# Side-chain swaps in a nanobody against replication factor A protein 3

Target, replication factor A protein 3 from Petrosaviidae: MDTSSPAAIVNGEILNKFVGRRVRTVVQVQRNEGGMVFGQSTDGHQLTIKSAMDIPVSHFMEVYGIAEHNQTIRAEVCTDFGPNFDAKAFDGLCKLANDKFKHLFL

Starting nanobody (VHH), numbered sequentially along the chain: QLQLVESGGGLVQAGGSMRLSCAASRNIAVDLVGWHRQAPGKQRELVAKIILSLIGYADSVKGRFTISRDNTKNTVYLQMNSLKVEDTAVYYCAAFIVTTETLYWGQGTQVTVSS

Here is the predicted structure of the unmutated complex.
């Protein structure tokens, strides 16, 4: 799937505002179970990723997919960014992408 | 301090291919990285951009150019295929660093496409 289509860049704090919409986020993988990933968002929320690929525990995974209720995303594309990812910078990106610099990310 | 170093430019015949590299002095995966170009007498224009897995292209290069990244080397690439004389320009790597809201530029690399 082409990930260049518009998607809101979100963290756990704002995910619930995007239910039904396509989102892009990053989670640190805590557990893999049968096509589901349970992980922590960059800002500390617990997320469930359905239809996810198997990503090593402790790796950061970018998720491109449809936001659902209960802090859940149905993944369309998952990308492994490895164990070293700047989670704090990603939260900064979420603010910029949804505020004064949103035109750079659409 | 971020340093961006472009390489890979040169002379190529029309219809040919060339790959540009932009080596960053640190990880820039969460930052907006772009390739821009400036032809003689024209304004600098965005050619391709990448942030996380989000990729965008200018209409003039879609289908011919591909931006990609190798995070283990902190390097962003521009693969240019089916080159045309009008692609002749100085190509610049730019990175907009999210945490400091600061734009950095490389020194540029010349690409010359001959007929």
């Amino acid at each position: 799937m082409d990930t260049s289509s518009p998607a809101a860049i979100v963290n756990g704090e704002i995910l619930n505002k995007f239910v039904g919409r396509r989102v892009r986020t990053v989670v640190q993988v805590q557990r893999n179970e049968g096509g589901m990933v349970f992980g922590q968002s960059t800002d500390g929320h617990q997320l469930t990723i359905k239809s996810a690929m198997d990503i090593p525990v402790s790796h950061f995974m970018e998720v491109y997919g449809i936001a659902e209720h209960n802090q859940t995303i149905r993944a369309e594309v998952c990308t492994d960014f490895g164990p070293n990812f700047d989670a704090k910078a990603f939260d900064g990106l979420c603010k910029l992408a949804n505020d004064k610099f949103k035109h750079l990310f659409l | 301090q971020l340093q961006l170093v472009e390489s890979g430019g040169g002379l190529v015949q029309a219809g040919g291919s060339m790959r540009l590299s932009c080596a960053a002095s640190r990880n820039i995966a969460v930052d907006l990285v772009g390739w821009h170009r400036q032809a003689p007498g024209k304004q600098r224009e965005l050619v391709a951009k990448i942030i996380l897995s989000l990729i965008g292209y200018a209409d003039s290069v879609k289908g011919r150019f591909t931006i990609s990244r190798d995070n283990t080397k902190n390097t962003v690439y521009l693969q240019m295929n089916s080159l045309k004389v009008e692609d002749t320009a100085v190509y610049y790597c730019a990175a907009f660093i999210v945490t400091t809201e600061t734009l950095y530029w490389g020194q540029g690399t010349q690409v010359t496409v001959s007929s």

All structures and binding effects described here, however plausible, are computed predictions and were not measured.

## 1. S53K/V98W/E101L

The triple swap S53K/V98W/E101L made predicted binding weaker than in the starting design, which remained the running best. Originally, S53 in the binder's CDR2 hydrogen-bonded to target R24 and E62. In CDR3, V98 lay against target L93 and L96, while E101 touched target L96 and F101 and formed a salt bridge with K100. The variant could not be placed reliably on the target, and no single swap could be blamed.

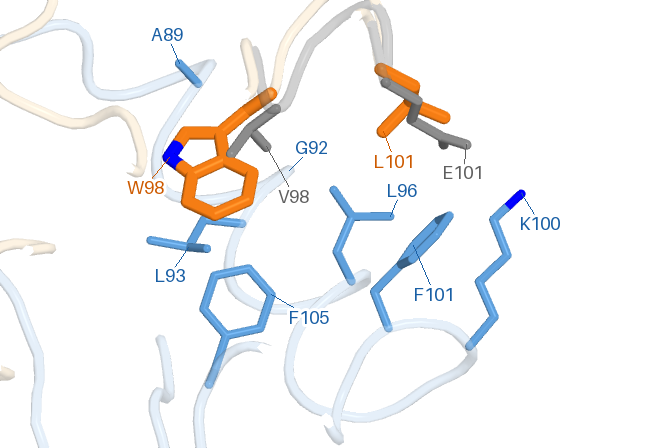
V98W and E101L laid onto the earlier pose near target L93, L96, K100 and F101, with old side chains gray, new ones orange and target residues blue. Each close-up shows one of several predicted models, with close polar atoms joined by dashes; the description keeps to bonds found in a majority of the models.

## 2. S53D

S53D weakened predicted binding relative to the start, and the variant had no dependable pose. The serine hydroxyl, which can both donate and accept hydrogen bonds, had suited the oppositely charged target pair R24 and E62. Aspartate might pair with the arginine, but the glutamate would probably repel it.

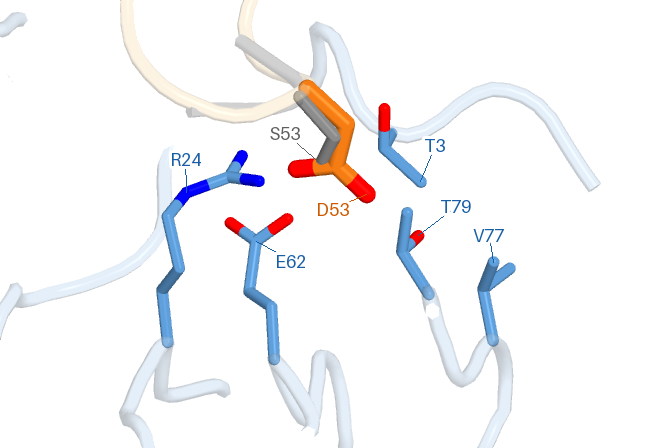
S53D laid onto the earlier pose, near target T3, R24, E62 and T79.

## 3. V30W

With V30W in CDR1, predicted binding was weaker than at the start. Valine had made nonpolar contact with target F85 and A89. The much larger tryptophan may not have fitted there, although the modelled complex was too uncertain to show its contacts.

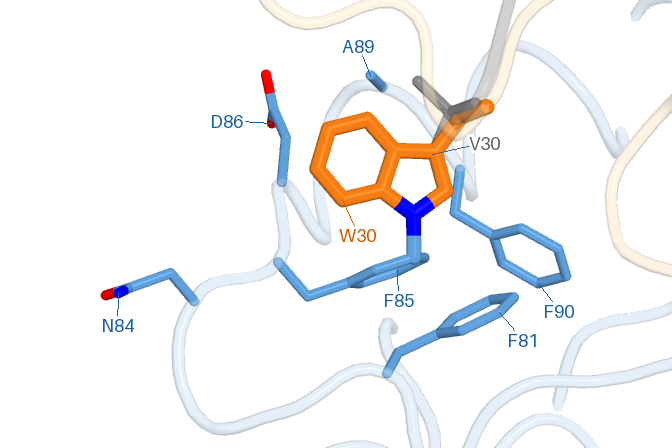
V30W beside target F81, F85, A89 and F90.

## 4. S53K

S53K alone gave weaker predicted binding, so the starting design was kept. No trustworthy pose emerged. Lysine is long and positive, and it probably could not reproduce the short hydrogen bonds from serine to both R24 and E62 of the target. Neither charge had helped at this position.

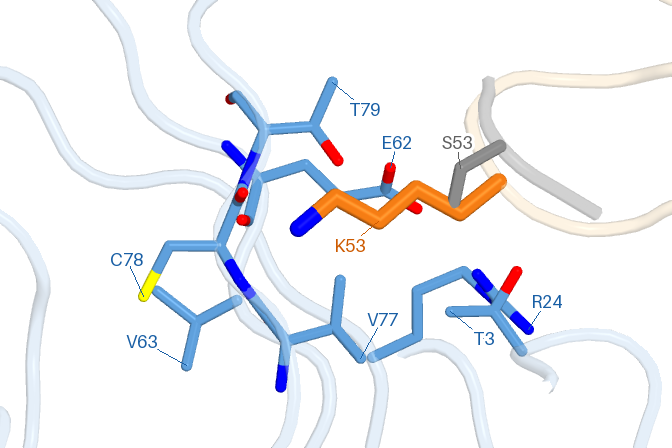
S53K laid onto the earlier pose, among target T3, R24, E62 and T79.

## 5. S53T

S53T strengthened predicted binding, and this design became the running best. Threonine kept the serine's hydrogen bonds to target R24 and E62, including the backbone bond to E62. It added side-chain and backbone hydrogen bonds with target T3 and nestled against E62, T79 and F81. Nearby, binder I55 gained a backbone hydrogen bond to target S4. The likely lesson is that threonine preserved the useful hydroxyl while its extra methyl group filled a little spare room.

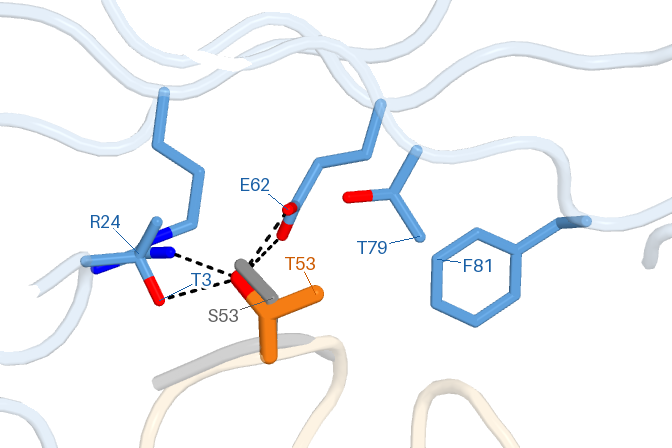
S53T with target T3, R24, E62, T79 and F81.

## 6. T53W

Predicted binding became much weaker with T53W, so threonine stayed. The variant's position on the target was unresolved. Tryptophan removed the hydroxyl that had served target T3, R24 and E62, and its rings probably crowded the site. Together, the swaps at binder position 53 suggested a need for a small hydroxyl-bearing side chain.

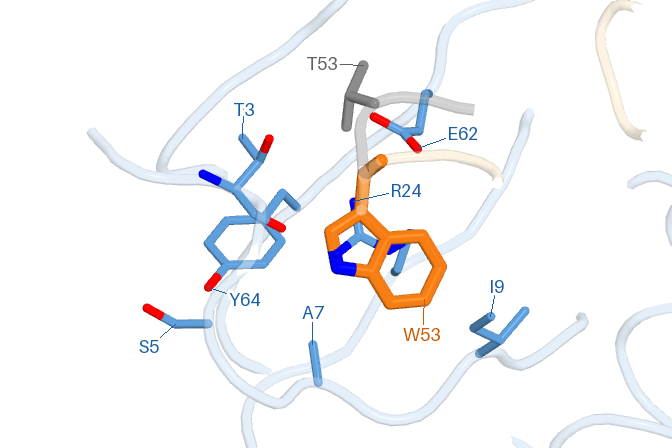
T53W laid onto the earlier pose, near target T3, R24, E62 and Y64.

## 7. L32P

L32P in CDR1 produced stronger predicted binding and was carried forward with S53T. Leucine had made no steady contact with the target, whereas proline rested on target L93 and F105. Binder V30 and L52 also reached target L93, and binder F96 reached target L104. Because proline restricts the backbone, it may have held the loop in a shape that fitted this hydrophobic surface more closely.

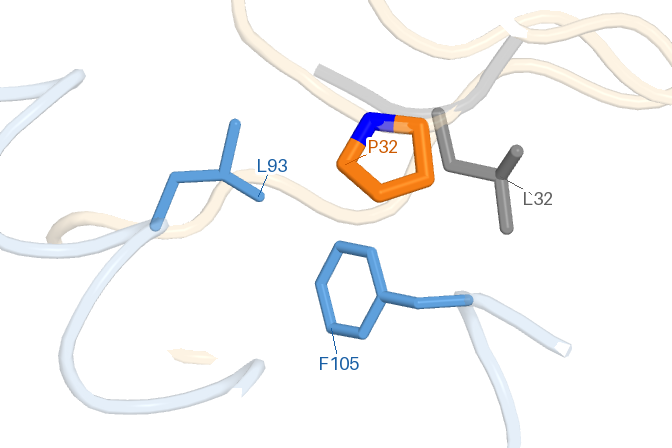
L32P next to target L93 and F105.

## 8. V30M/L52K/E101F

The combination V30M/L52K/E101F left predicted binding far weaker and was dropped. In the running best, binder V30 and L52 shared target F85, F90 and L93, and binder E101 formed a salt bridge with target K100. The new contacts could not be established. Burying a lysine among aromatic rings would plausibly be costly, but this design did not separate that effect from the other two swaps.

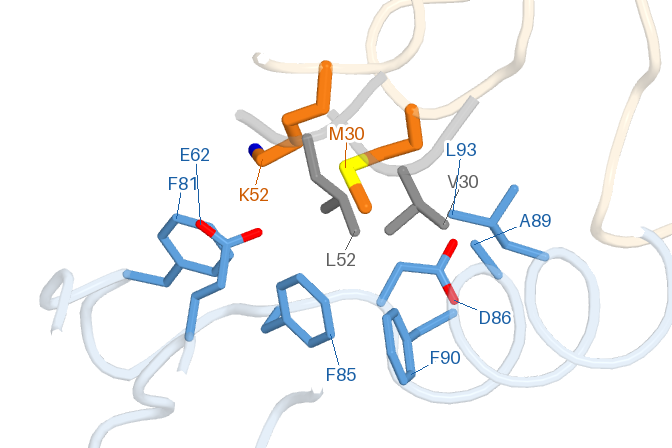
L52K and V30M among target F81, F85, A89, F90 and L93.

## 9. A29L

Predicted binding was stronger after A29L, which joined the running best. Alanine at this CDR1 position had touched only target F81, while leucine spanned F81 and F85. Binder I51 lost its contact with target F105, and binder F96 lost those with target F101 and L104. Fuller cover of the two aromatic rings apparently outweighed these losses.

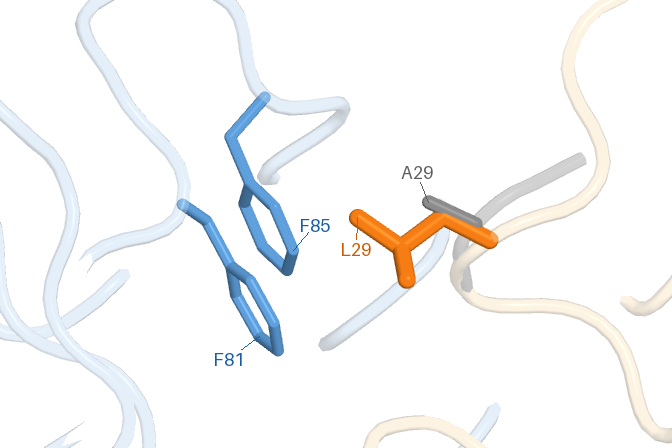
A29L beside target F81 and F85.

## 10. I51V

I51V left predicted binding about the same, and the running best did not change. Isoleucine in CDR2 had contacted target L93, and valine touched both L93 and F105. Either branched, nonpolar side chain seemed adequate here, and the additional contact brought no clear benefit.

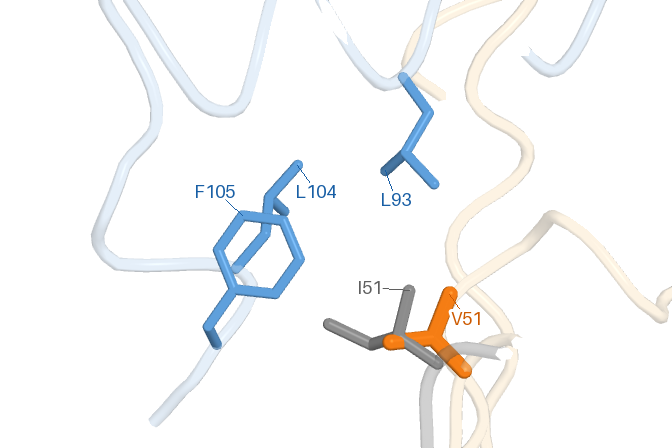
I51V with target L93, L104 and F105.

## 11. I51V/I97D/V98I

Together, I51V/I97D/V98I made predicted binding stronger, and all three swaps were carried forward. Binder position 51 still touched target L93, and binder position 97 had no steady target contact before or after. Binder V98 had met target A89, L93 and L96, whereas isoleucine met A89, G92 and L93 along the same helix. Binder T99 lost its contact with target A89.

Since I51V alone had been neutral, the gain probably involved the CDR3 swaps. Isoleucine may have used the space over target G92, which has no side chain, but an indirect effect of I97D could not be excluded.

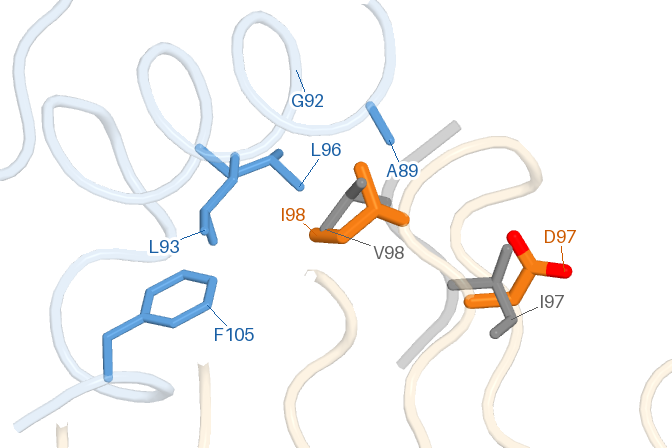
V98I and I97D with target A89, G92, L93 and L96.

## 12. V30F

V30F greatly weakened predicted binding and was not kept. Valine had been sitting among target F85, A89, F90 and L93, and the phenylalanine variant could not be positioned with confidence. As with tryptophan, being hydrophobic was not enough, probably because the ring was too large for the space.

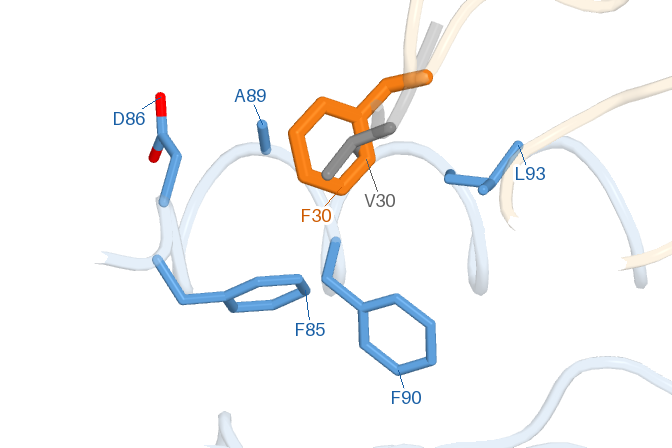
V30F among target F85, A89, F90 and L93.

## 13. L54D

With L54D in CDR2, predicted binding was essentially unchanged, and leucine was retained. Leucine had leaned on target R24, and aspartate kept that contact while adding a salt bridge to it. The pose shifted, however: binder K49 reached target M1, while binder T53 and I55 lost their hydrogen bonds to target T3 and S4. The gains and losses may have cancelled.

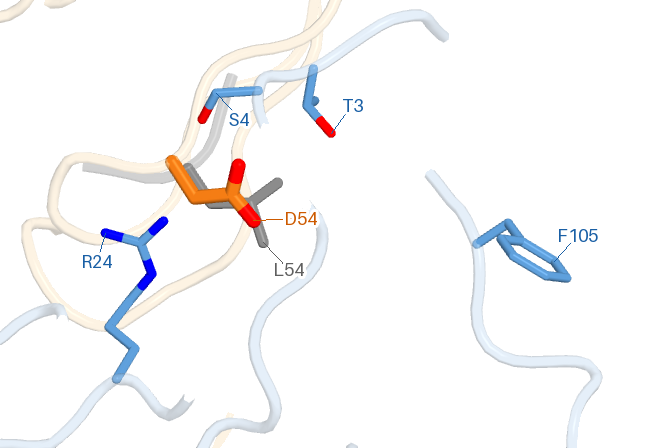
L54D near target T3, S4 and R24.

## 14. V30Q

Much weaker predicted binding followed V30Q, so valine stayed. Glutamine touched target F85 and D86 and hydrogen-bonded to the D86 backbone, but gave up the valine's contacts with A89, F90 and L93. Binder L52 also lost target L93, and hydrogen bonds to target T3 and S4 disappeared. New contacts elsewhere, with target L96 and F105, evidently did not compensate. A polar amide seemed a poor substitute for compact hydrophobic packing.

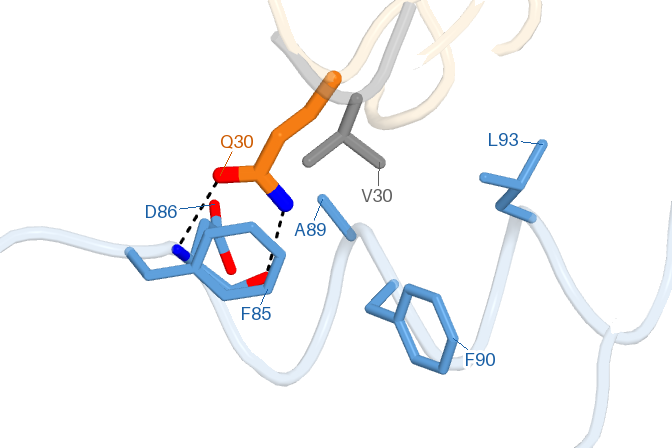
V30Q with target F85, D86, A89, F90 and L93.

## 15. I98Y

I98Y made predicted binding far weaker and was discarded. Tyrosine kept the isoleucine's contacts with target G92 and L93 but exchanged A89 for L96, and binder V30 lost its contact with target L93. The bulky ring may have disturbed the fit against the helix, though these modest changes did not fully explain so large a drop.

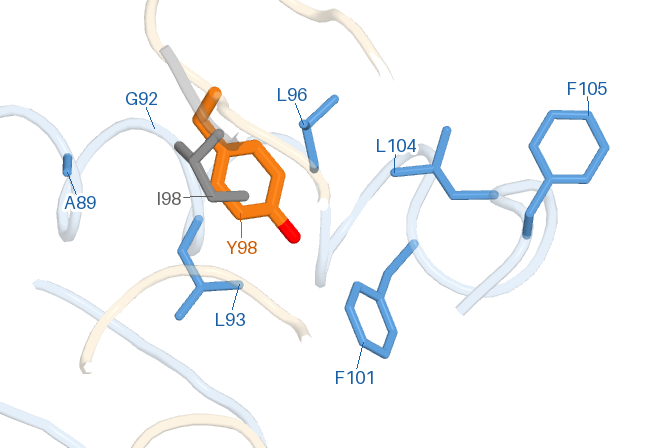
I98Y beside target A89, G92, L93 and L96.

## 16. V30M

On its own, V30M gave much weaker predicted binding than the running best, which stood. Methionine retained target F85, A89 and F90 but missed L93. Binder L52 lost target F85, and binder T53 lost a hydrogen bond to target T3 and its backbone bond to E62, although contacts with target L96, F101 and F105 appeared elsewhere. The longer side chain may have pushed CDR2 out of place. This swap could therefore have accounted for much of the loss in design 8.

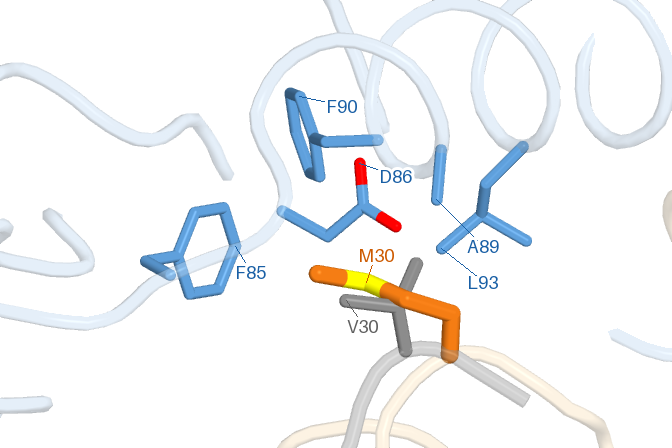
V30M among target F85, A89, F90 and L93.

## 17. V30S/P32I/L54G

Predicted binding was far weaker with V30S/P32I/L54G, and none of these swaps was kept. Binder V30 had filled the patch around target F85 and F90, binder P32 had touched target F105, and binder L54 had lain against target R24. No reliable pose was found for the variant. Lost nonpolar contact and looser loops were both plausible causes, but the individual effects could not be separated.

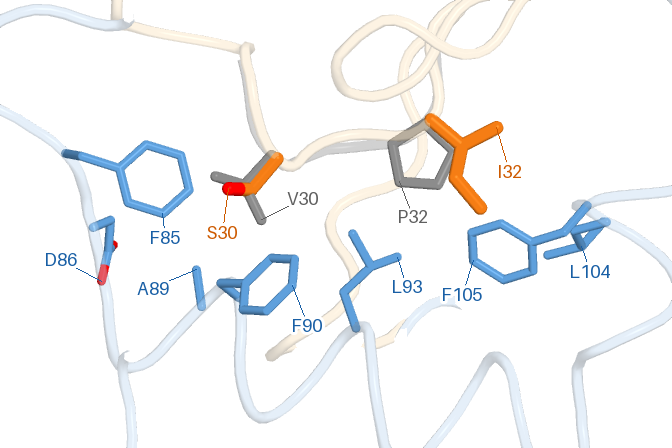
V30S and P32I near target F85, F90, L93 and F105.

## 18. E101V

E101V made no appreciable difference to predicted binding, so glutamate remained. In the running best, this CDR3 residue only grazed target L96 and F101 and no longer showed its earlier salt bridge. Valine made no lasting contact, suggesting that the position now contributed little.

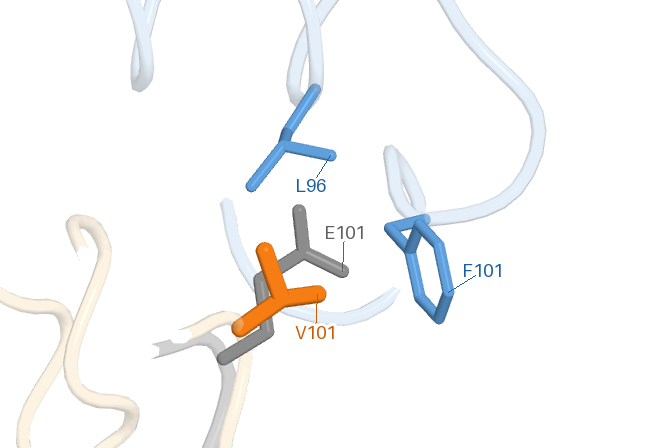
E101V with target L96 and F101.

## The overall best and what this target wants

The best sequence was that of design 11: QLQLVESGGGLVQAGGSMRLSCAASRNILVDPVGWHRQAPGKQRELVAKIVLTLIGYADSVKGRFTISRDNTKNTVYLQMNSLKVEDTAVYYCAAFDITTETLYWGQGTQVTVSS

It carried A29L/L32P/I51V/S53T/I97D/V98I. Its predicted binding was far stronger than that of the start, and its interface was modelled with confidence.

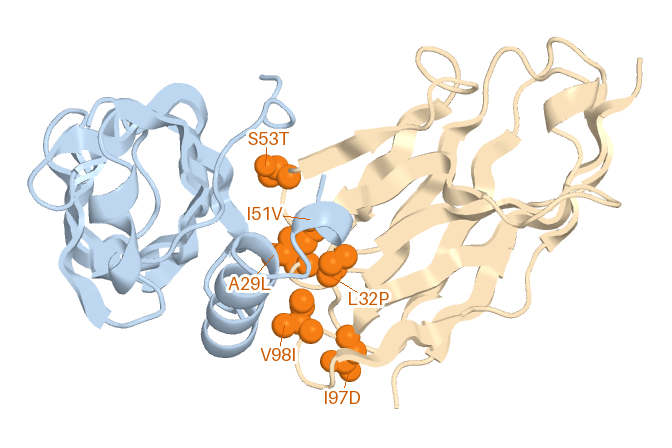
The whole final complex, with the target pale blue, the binder pale orange and side chains that differ from the start as orange spheres.

The predictions favored closely fitting aliphatic side chains over the target's hydrophobic surface of F81, F85, A89, F90 and L93. Binder V30 and L52 covered its centre, with leucine preferred to alanine at position 29 and proline to leucine at position 32, beside target F105. Binder I98 lay along the target helix, although its benefit was seen only in combination. At the polar site formed by target T3, R24 and E62, the predictions favored threonine at binder position 53, which offered both a hydroxyl and a little packing. Hydrogen bonds from binder I55 to target S4 and from binder K49 to the backbone of target L106 added further polar contact.

Binder positions 51, 54 and 101 tolerated the single swaps tried. The predictions disfavored aromatic or longer side chains at binder position 30, charge or great bulk at 53, and tyrosine at 98. Overall, they favored modest additions of nonpolar surface that left the CDR2 hydrogen bonds intact.